The binder, an antibody Fv, covers a surface of strands, loops and a C-terminal helix on an RNA-binding protein from Eubacteriales, where hydrophobic side chains lie among polar and charged ones. All structures and binding effects here are computed estimates that experiments would have to confirm.

Target: MVIYEQGGLVKSLSGHDKNEIFVILREEGEYLYLADGKTRTSDKPKRKNKKHVQIIHVKKEELNQKLVQGLPVTDVEIKTFIRHFKREN

Starting design: VH: QVQLVESGGGLVQPGGSLRLSCAASGFTEPPKPMSWVRQAPGKGLEWVSAITGSGSSTYYADSVKGRFTISRDNSKNTLYLQMNSLRAEDTAVYYCARIIIYPLSDDDKAVWGQGTLVTVSS VL: QSALTQPASVSGSPGQSITISCTGTSSDIGSNNDVSWYQQHPGKAPKLMIYGVNNRPSGVSNRFSGSKSGNTASLTISGLQAGDEADYYCSSPTYTPGQLVFGTGTKVEIK

Folding the sequences together gives this model.
């Protein structure tokens, strides 16, 4: 069973955003709410079915704790995490 | 064109140590994750260890934890595997490889070296 | 982490199609679409044939194709040729960060 944690990452498998990386803001049934801090901001996330993403087994603990507690996350934090992952991956 | 060349293999007694090196050339991008993969004679591929591009995180197969240490020196474009407390079952050809676990483009294809043989025998 | 299960060998005649299976669990194949297939001729390093389940790198013949269903990935080789005789390995990430797992390997024989 795949676990989609808040503050974790996914890669898109299909569509115009194939291979793009997103932070998981929340999970709702078969759907995830996703942000990249650029075109899909924390205020206007992308809603995407789990079958169209690949989980990336990394999580930013600070983002996870904020999201679980209902605290705001910024687009800069999201962009910084994604950029760091791309640099390290 | 990316090339990986392993060195440092040889014959060693059980309990001994060896340090493997992997020289990387032809990379024009930031440092990428690297892996060591081994293959015992007549056997299949076995993942041994991986390291992030910056070297900030390292990962090991259970069979080598506590005995092997992966490291890198990005100023020299070189990957290392320090192997201590060697056992007969560590006998294998050791490959270094750039294997990007979560590829983001078609250019993220795997690259392998030629391998270096480590023989652990009395 | 246990190796992904592959048949020890698969054989076919020149021109036929064969399929090699690679079976894991929900924690590797079942949850990851970054499955790769490698071809290895004797004495040589592995060569990437398929990545991301079904993508061919540049320079790999379109006779090689991949698919996945549930916890099983498959490599299909159509139009078998003598040069296809080799060992084939699948690989997948796992739920553990940084970890990769290989299949047990399949020898393809031309008969």
């Amino acid at each position: 069973m795949v676990i989609y944690e808040q503050g974790g990452l996914v890669k898109s498998l299909s569509g115009h955003d194939k291979n793009e990386i997103f932070v998981i803001l929340r999970e709702e049934g078969e759907y995830l709410y996703l942000a990249d801090g650029k075109t899909r901001t924390s205020d206007k996330p992308k809603r995407k079915n789990k079958k169209h993403v690949q989980i990336i087994h990394v999580k930013k603990e600070e983002l996870n704790q904020k999201l679980v507690q209902g605290l705001p996350v910024t687009d800069v934090e999201i962009k910084t995490f994604i950029r760091h992952f791309k640099r390290e991956n | 064109q990316v090339q990986l060349v392993e060195s440092g293999g040889g014959l060693v007694q059980p309990g001994g140590s060896l340090r493997l090196s992997c020289a990387a050339s032809g990379f024009t991008e930031p440092p990428k994750p690297m892996s060591w993969v081994r293959q015992a004679p007549g056997k299949g591929l076995e993942w041994v260890s991986a390291i992030t591009g910056s070297g900030s995180s390292t990962y090991y197969a259970d069979s080598v934890k506590g005995r092997f240490t992966i490291s890198r020196d990005n100023s020299k474009n070189t990957l290392y595997l320090q192997m201590n407390s060697l056992r007969a079952e560590d006998t294998a050809v050791y490959y270094c490889a750039r294997i990007i676990i979560y590829p983001l483009s078609d250019d993220d294809k795997a690259v392998w070296g030629q391998g270096t043989l480590v023989t652990v025998s009395s | 982490q246990s190796a992904l299960t592959q048949p020890a060998s698969v054989s076919g005649s020149p021109g036929q199609s064969i399929t090699i299976s690679c079976t894991g669990t929900s924690s590797d194949i079942g949850s990851n679409n970054d499955v790769s297939w490698y071809q290895q001729h004797p004495g040589k390093a592995p060569k990437l044939m398929i990545y991301g389940v079904n993508n061919r790198p540049s320079g790999v013949s379109n006779r090689f194709s991949g698919s996945k269903s549930g916890n099983t990935a498959s490599l299909t080789i159509s139009g078998l040729q003598a040069g296809d005789e080799a060992d084939y390995y699948c690989s997948s990430p796992t739920y553990t960060p940084g970890q990769l797992v290989f299949g047990t390997g399949t020898k393809v024989e031309i008969k």

Numbering is sequential along each chain. Binder residues are marked VH or VL, and unmarked residues are the target's. Each variant is built on and compared with the incumbent, the best design so far.

## Variant 1

What is the predicted effect on binding of VH proline 33 to arginine?

Positive. The starting design has no reliable pose, whereas this variant docks with VH Arg33, in CDR-H1, grazing Glu88 and Asn89. Arginine may suit this acidic spot, though such faint contact explains little. This becomes the incumbent.

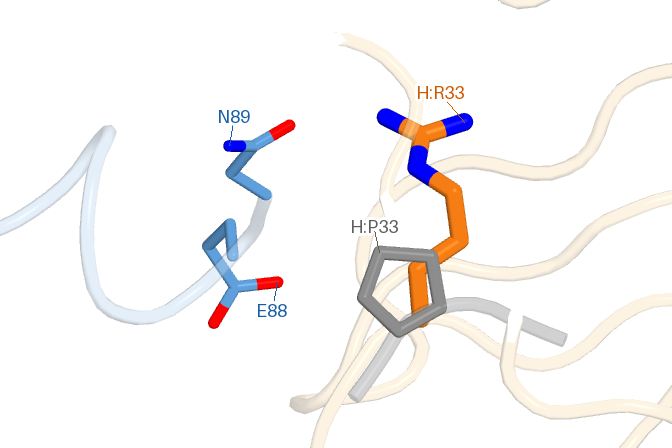
VH proline 33 to arginine near Glu88 and Asn89, with the old side chain gray, the new one orange and target residues blue. Each close-up shows one of several predicted models, with close polar atoms joined by dashes; the text follows the consensus of the predictions, so the two can differ.

## Variant 2

Is predicted binding enhanced by VH tyrosine 102 to threonine?

No, essentially unaltered. This CDR-H3 tyrosine rests on Ile56 and Phe85, hydrogen-bonds to the His57 backbone, and bonds to Asn89 through its own backbone. Threonine keeps Ile56 and adds Lys11. VL Asp34 trades its Lys11 salt bridge for a bond to Gln54, which VL Ser31 releases. Gains and losses may cancel, and the incumbent stays.

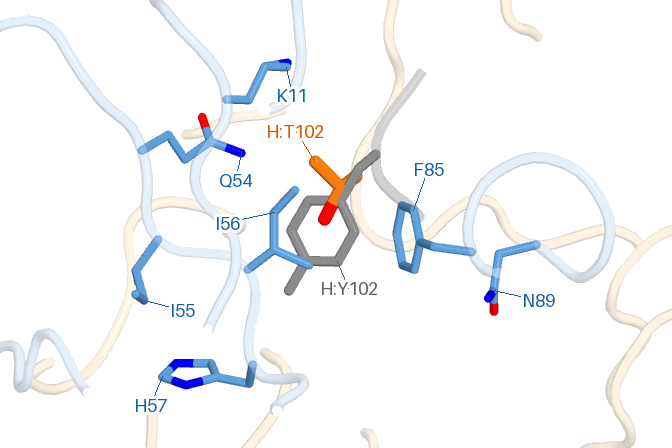
VH tyrosine 102 to threonine, with Lys11, Ile56, His57 and Phe85.

## Variant 3

Is VL serine 31 to phenylalanine predicted to strengthen binding?

No, it is probably neutral. In CDR-L1, a backbone hydrogen bond to Gln54 gives way to hydrophobic contact with Ile55. VL Asp34 gains a bond to Gln54, and the VL Tyr95 backbone to His57. The exchange appears even, so serine stays.

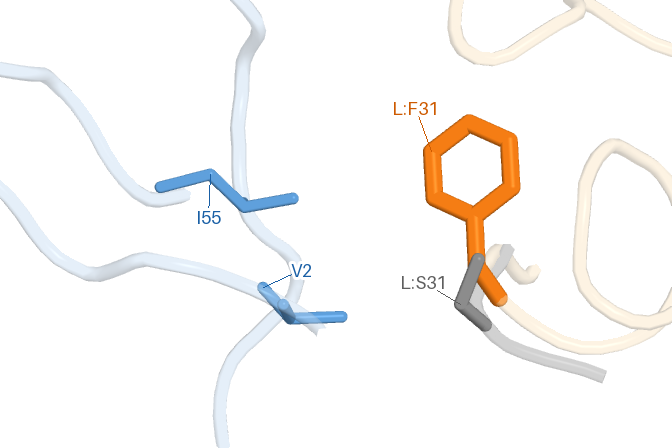
VL serine 31 to phenylalanine, beside Val2 and Ile55.

## Variant 4

Do VH isoleucine 101 to alanine and VH tyrosine 102 to glycine together favour or disfavour predicted binding?

They strongly disfavour it, leaving no dependable pose. VH Ile101 only brushes Asn89, so removing the ring that covers Ile56 and Phe85 is the likelier cause, although the pairing prevents certainty. Both are discarded.

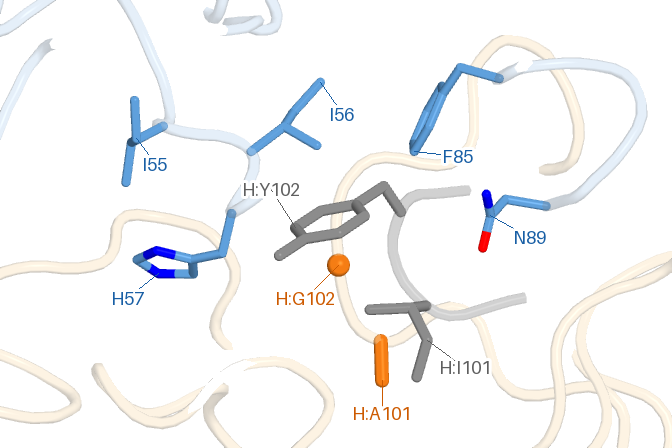
VH isoleucine 101 to alanine and VH tyrosine 102 to glycine, with Ile56, His57, Phe85 and Asn89.

## Variant 5

Does VL proline 97 to arginine leave predicted affinity intact?

Yes, it is intact. This CDR-L3 proline only skims His57, and arginine finds no lasting partner. Little seems at stake here, and proline stays.

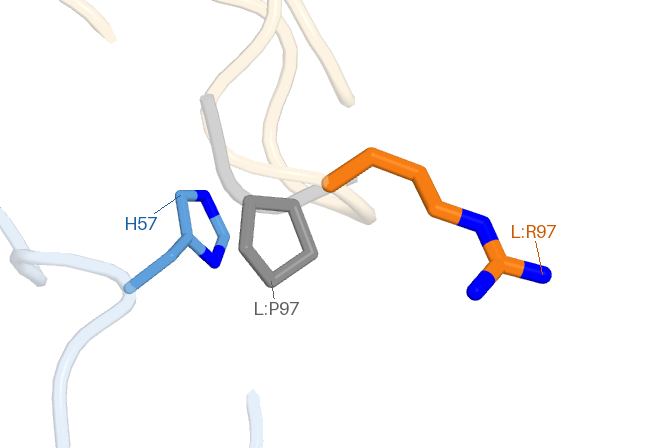
VL proline 97 to arginine, near His57.

## Variant 6

How does VH serine 54 to arginine affect predicted binding?

Neutral. The CDR-H2 serine hydrogen-bonds to Glu88, while arginine lies against Arg87. The new packing may offset the lost bond and the closeness of like charges. The incumbent stands.

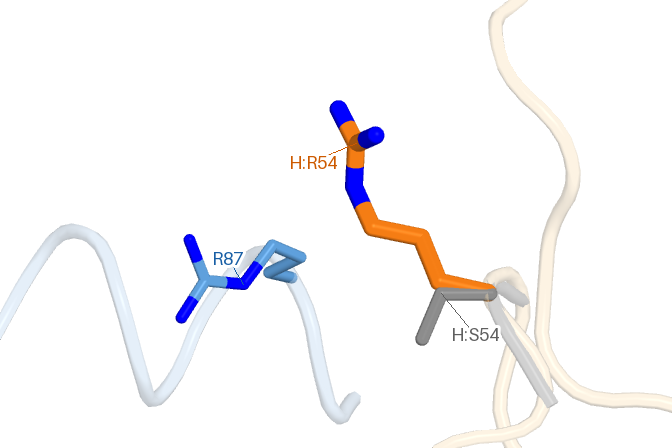
VH serine 54 to arginine near Arg87, with the old binder laid onto the new pose.

## Variant 7

Does VH tyrosine 102 to phenylalanine enhance predicted binding?

No, it diminishes it, and the pose becomes uncertain. Only the hydroxyl is removed, which suggests that its bond to the His57 backbone helps seat the ring. Threonine is tolerated without that bond, perhaps because it is small and packs differently. Tyrosine stays.

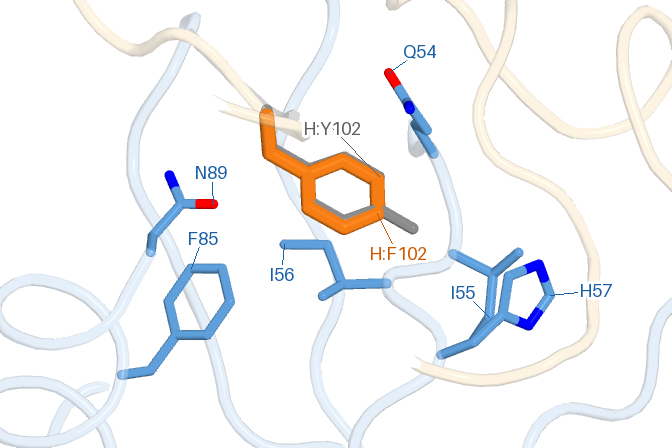
VH tyrosine 102 to phenylalanine, with Ile56, His57 and Phe85.

## Variant 8

Is VL tyrosine 95 to asparagine expected to strengthen binding?

Yes, likely. In CDR-L3, tyrosine simply leans on His57, whereas asparagine both packs and hydrogen-bonds there. A compact amide plausibly suits the histidine's polar ring. VH Lys32 also gains a bond to the Lys86 backbone. This is the new incumbent.

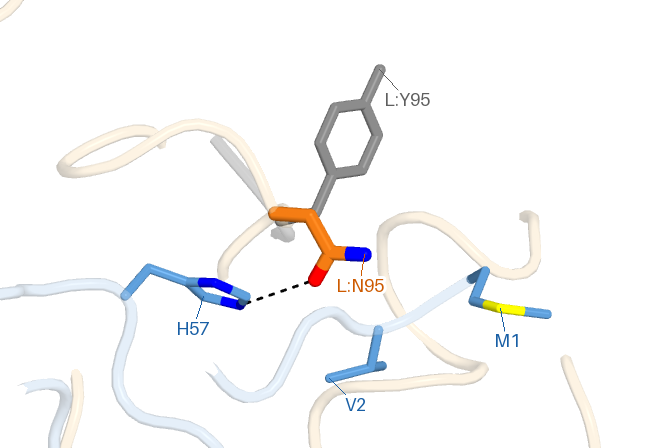
VL tyrosine 95 to asparagine, with Met1, Val2 and His57.

## Variant 9

Does VL serine 31 to tyrosine favour or disfavour predicted binding?

It disfavours it heavily. Tyrosine gives up the backbone bond to Gln54, lies against Val2, Ile55 and His57, and hydrogen-bonds to His57. Meanwhile VL Asn32 loses its bonds to Gln54 and His57, and VL Asn95 its bond to His57. Phenylalanine is tolerated in an earlier incumbent, so competition for His57 seems a better explanation than bulk alone. Serine stays.

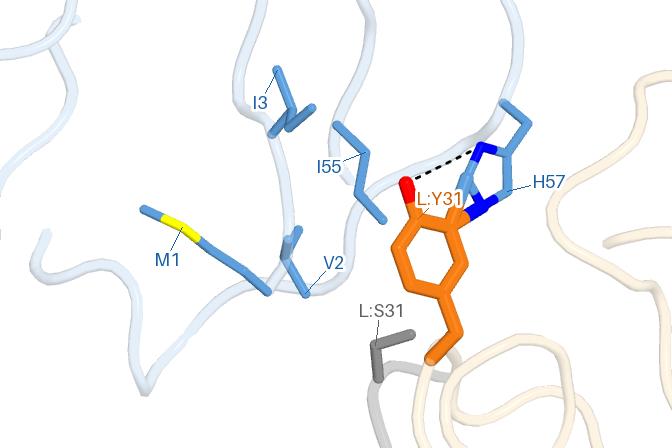
VL serine 31 to tyrosine, with Val2, Ile55 and His57.

## Variant 10

Does predicted affinity survive VL asparagine 33 to tyrosine intact?

No, it drops. This CDR-L1 asparagine touches Leu13 and bonds to Gln54 through its backbone; tyrosine turns to Ile55 and His57 instead. VH gains bonds around Glu88 and Asn89, but VH Ile100 and VH Tyr102 lose Asn89, and VH Leu104 loses Lys11. The ring apparently shifts the whole fit, and it is rejected.

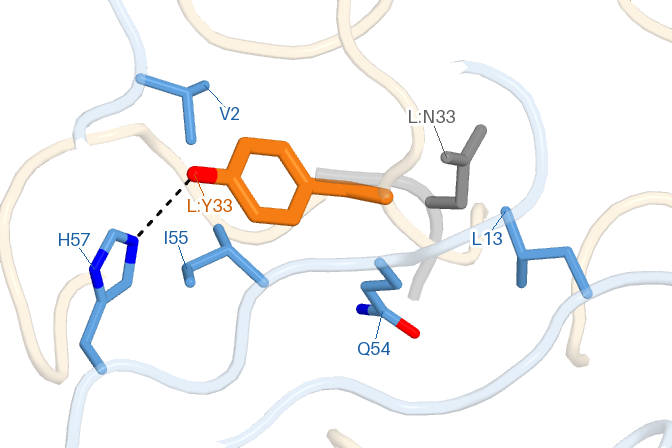
VL asparagine 33 to tyrosine, with Leu13, Gln54, Ile55 and His57.

## Variant 11

What is the predicted effect of VH tyrosine 102 to arginine with VL serine 31 to isoleucine?

Strongly negative. No credible pose remains to replace the contacts of tyrosine and serine. Arginine may sit poorly between hydrophobic Ile56 and Phe85, but either change could be responsible. Neither is kept.

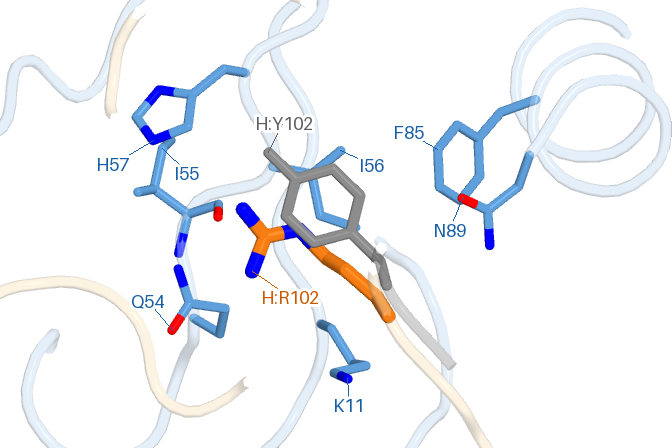
VH tyrosine 102 to arginine near Ile56 and Phe85, with the variant laid onto the earlier design's pose.

## Variant 12

With VL Asn95 now present, is predicted binding enhanced by VH serine 54 to arginine?

No, essentially unaltered. Serine bonds to Glu88 through both backbone and side chain. Arginine keeps the backbone bond and adds packing there, but approaches the like-charged Arg87. The trade again looks even, and serine stays.

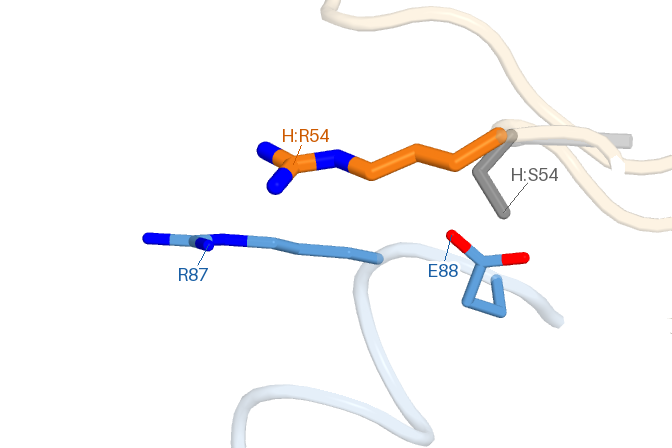
VH serine 54 to arginine, beside Arg87 and Glu88.

## Variant 13

Are VH arginine 33 to lysine and VH leucine 104 to tyrosine together expected to strengthen binding?

No, they probably weaken it greatly, and the docking becomes unreliable. In CDR-H3, leucine nestles against Lys11, Ile21 and Lys86, with a backbone bond to Asn19. Tyrosine may be too large, or lysine may not replace arginine near Glu88 and Asn89. The causes cannot be separated, and both are dropped.

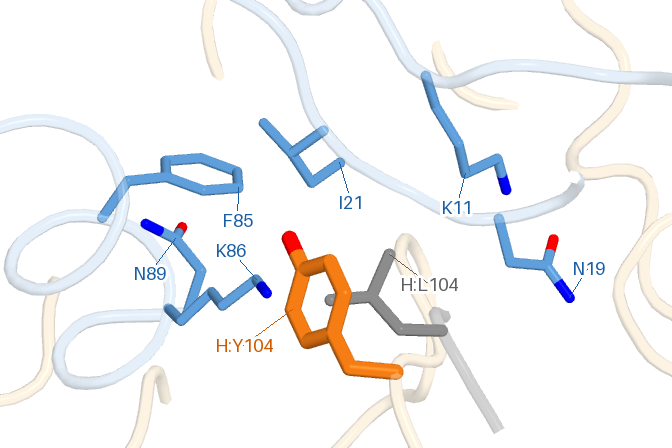
VH leucine 104 to tyrosine, with Lys11, Asn19, Ile21 and Lys86.

## Variant 14

Do VH serine 56 to proline and VL aspartate 34 to threonine together favour or disfavour predicted binding?

They disfavour it sharply, with no trustworthy pose. Threonine cannot keep the CDR-L1 aspartate's salt bridge to Lys11, and proline may distort CDR-H2 where serine grazes Glu88. Variant 2 loses that bridge without penalty, so its loss may not be the whole explanation. The incumbent stays.

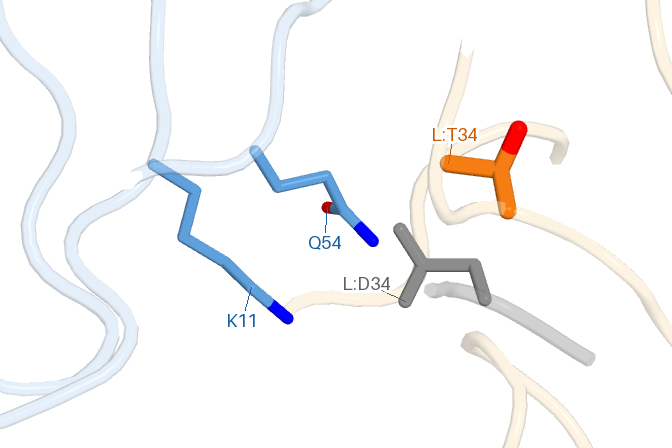
VL aspartate 34 to threonine, near Lys11 and Gln54.

## Variant 15

Do VH threonine 52 to leucine and VL threonine 94 to glutamate leave predicted affinity intact?

No, affinity drops. In CDR-H2, leucine keeps threonine's packing against Glu88 but cannot hydrogen-bond to it, although VH Arg33 gains a backbone bond there. In CDR-L3, either residue only brushes His57. The lost hydroxyl is the likelier cause, though it is not isolated. Neither change is retained.

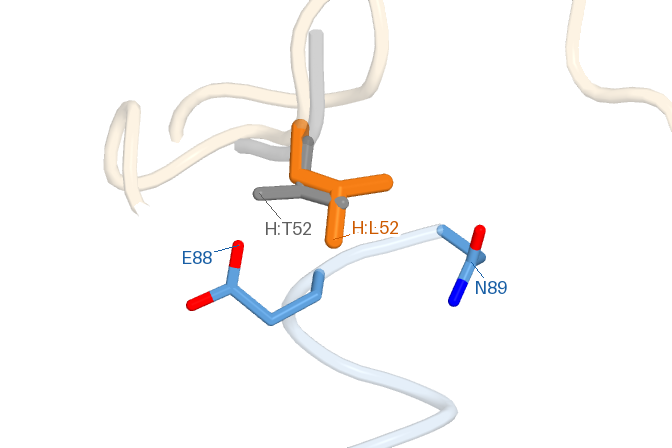
VH threonine 52 to leucine, with Glu88 and Asn89.

## Variant 16

What is the predicted effect of VH proline 103 to glycine with VL proline 57 to alanine?

Positive. Glycine keeps the CDR-H3 backbone bond to Lys11, and VL position 57, in CDR-L2, has no stable target contact either way. VH Arg33 and VH Gly53 gain backbone-to-backbone bonds with Glu88. VH Tyr102 now packs against His57, giving up Phe85 and its bond to the His57 backbone, and VH Ile100 leaves Asn89. A more flexible loop may permit this resettling, but neither change can take sole credit. Both enter the incumbent.

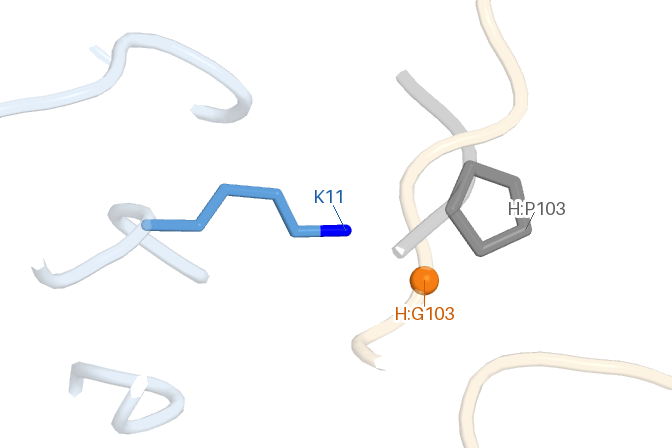
VH proline 103 to glycine, beside Lys11.

## Variant 17

Is predicted binding enhanced by VH alanine 110 to tyrosine with VL serine 31 to tyrosine?

No, greatly diminished. VH position 110, in CDR-H3, has no consistent target contact before or after. VL Ser31 now touches Val2, whereas tyrosine moves onto Ile55 and His57, again bonding to the histidine. Despite gains elsewhere, VH Lys32 loses Lys86, VH Tyr102 loses His57, and VH Gly103 loses Lys11. Variant 9 makes VL Tyr31 the main suspect. Both are rejected.

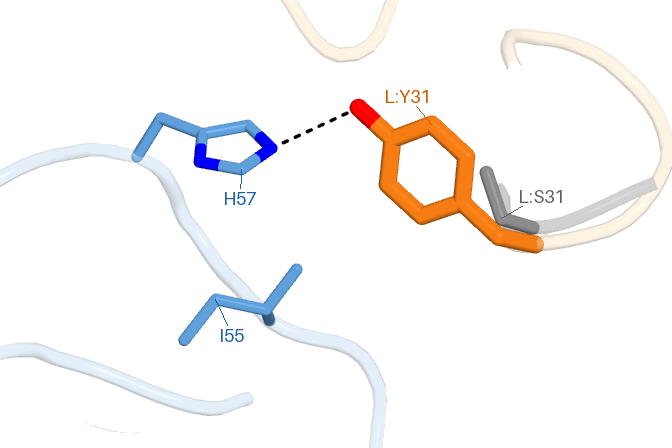
VL serine 31 to tyrosine near Ile55 and His57, with the old binder laid onto the new pose.

## What the target wants

The best design is variant 16, carrying VH Arg33, VH Gly103, VL Ala57 and VL Asn95. It is predicted to bind far better than the start, with moderate confidence in its interface.

Final design: VH: QVQLVESGGGLVQPGGSLRLSCAASGFTEPPKRMSWVRQAPGKGLEWVSAITGSGSSTYYADSVKGRFTISRDNSKNTLYLQMNSLRAEDTAVYYCARIIIYGLSDDDKAVWGQGTLVTVSS VL: QSALTQPASVSGSPGQSITISCTGTSSDIGSNNDVSWYQQHPGKAPKLMIYGVNNRASGVSNRFSGSKSGNTASLTISGLQAGDEADYYCSSPTNTPGQLVFGTGTKVEIK

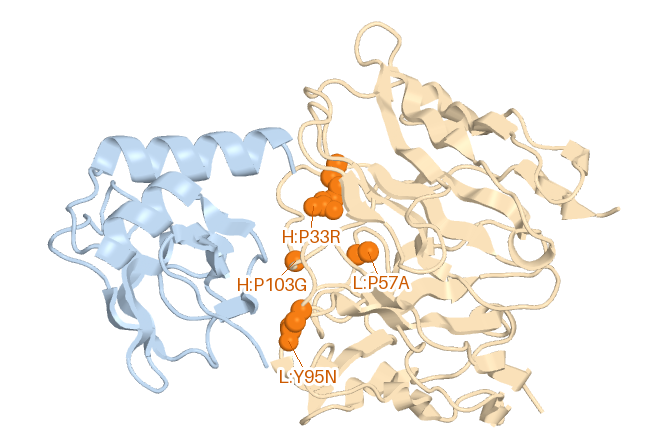
The final complex, target pale blue and binder pale orange, with side chains that differ from the start as orange spheres.

Around Lys86, Glu88 and Asn89, the predictions favour hydrogen bonding from VH Lys32, VH Arg33 and VH positions 52 to 54, with a small hydroxyl side chain apparently preferred at 52. In CDR-H3, they favour tyrosine at VH 102 against Gln54, Ile56 and His57, with threonine tolerated earlier. The backbone of VH Gly103 holds Lys11, and the aliphatic VH Leu104 covers Ile21 and Phe85. Around Gln54 and His57, they favour compact polar residues: VL Ser31, VL Asn32, VL Asn33 and VL Asn95.

They argue against tyrosine at VL 31 or VL 33 and phenylalanine at VH 102, and, less certainly, against glycine or arginine at VH 102. Arginine at VH 54 or VL 97 brings no predicted gain.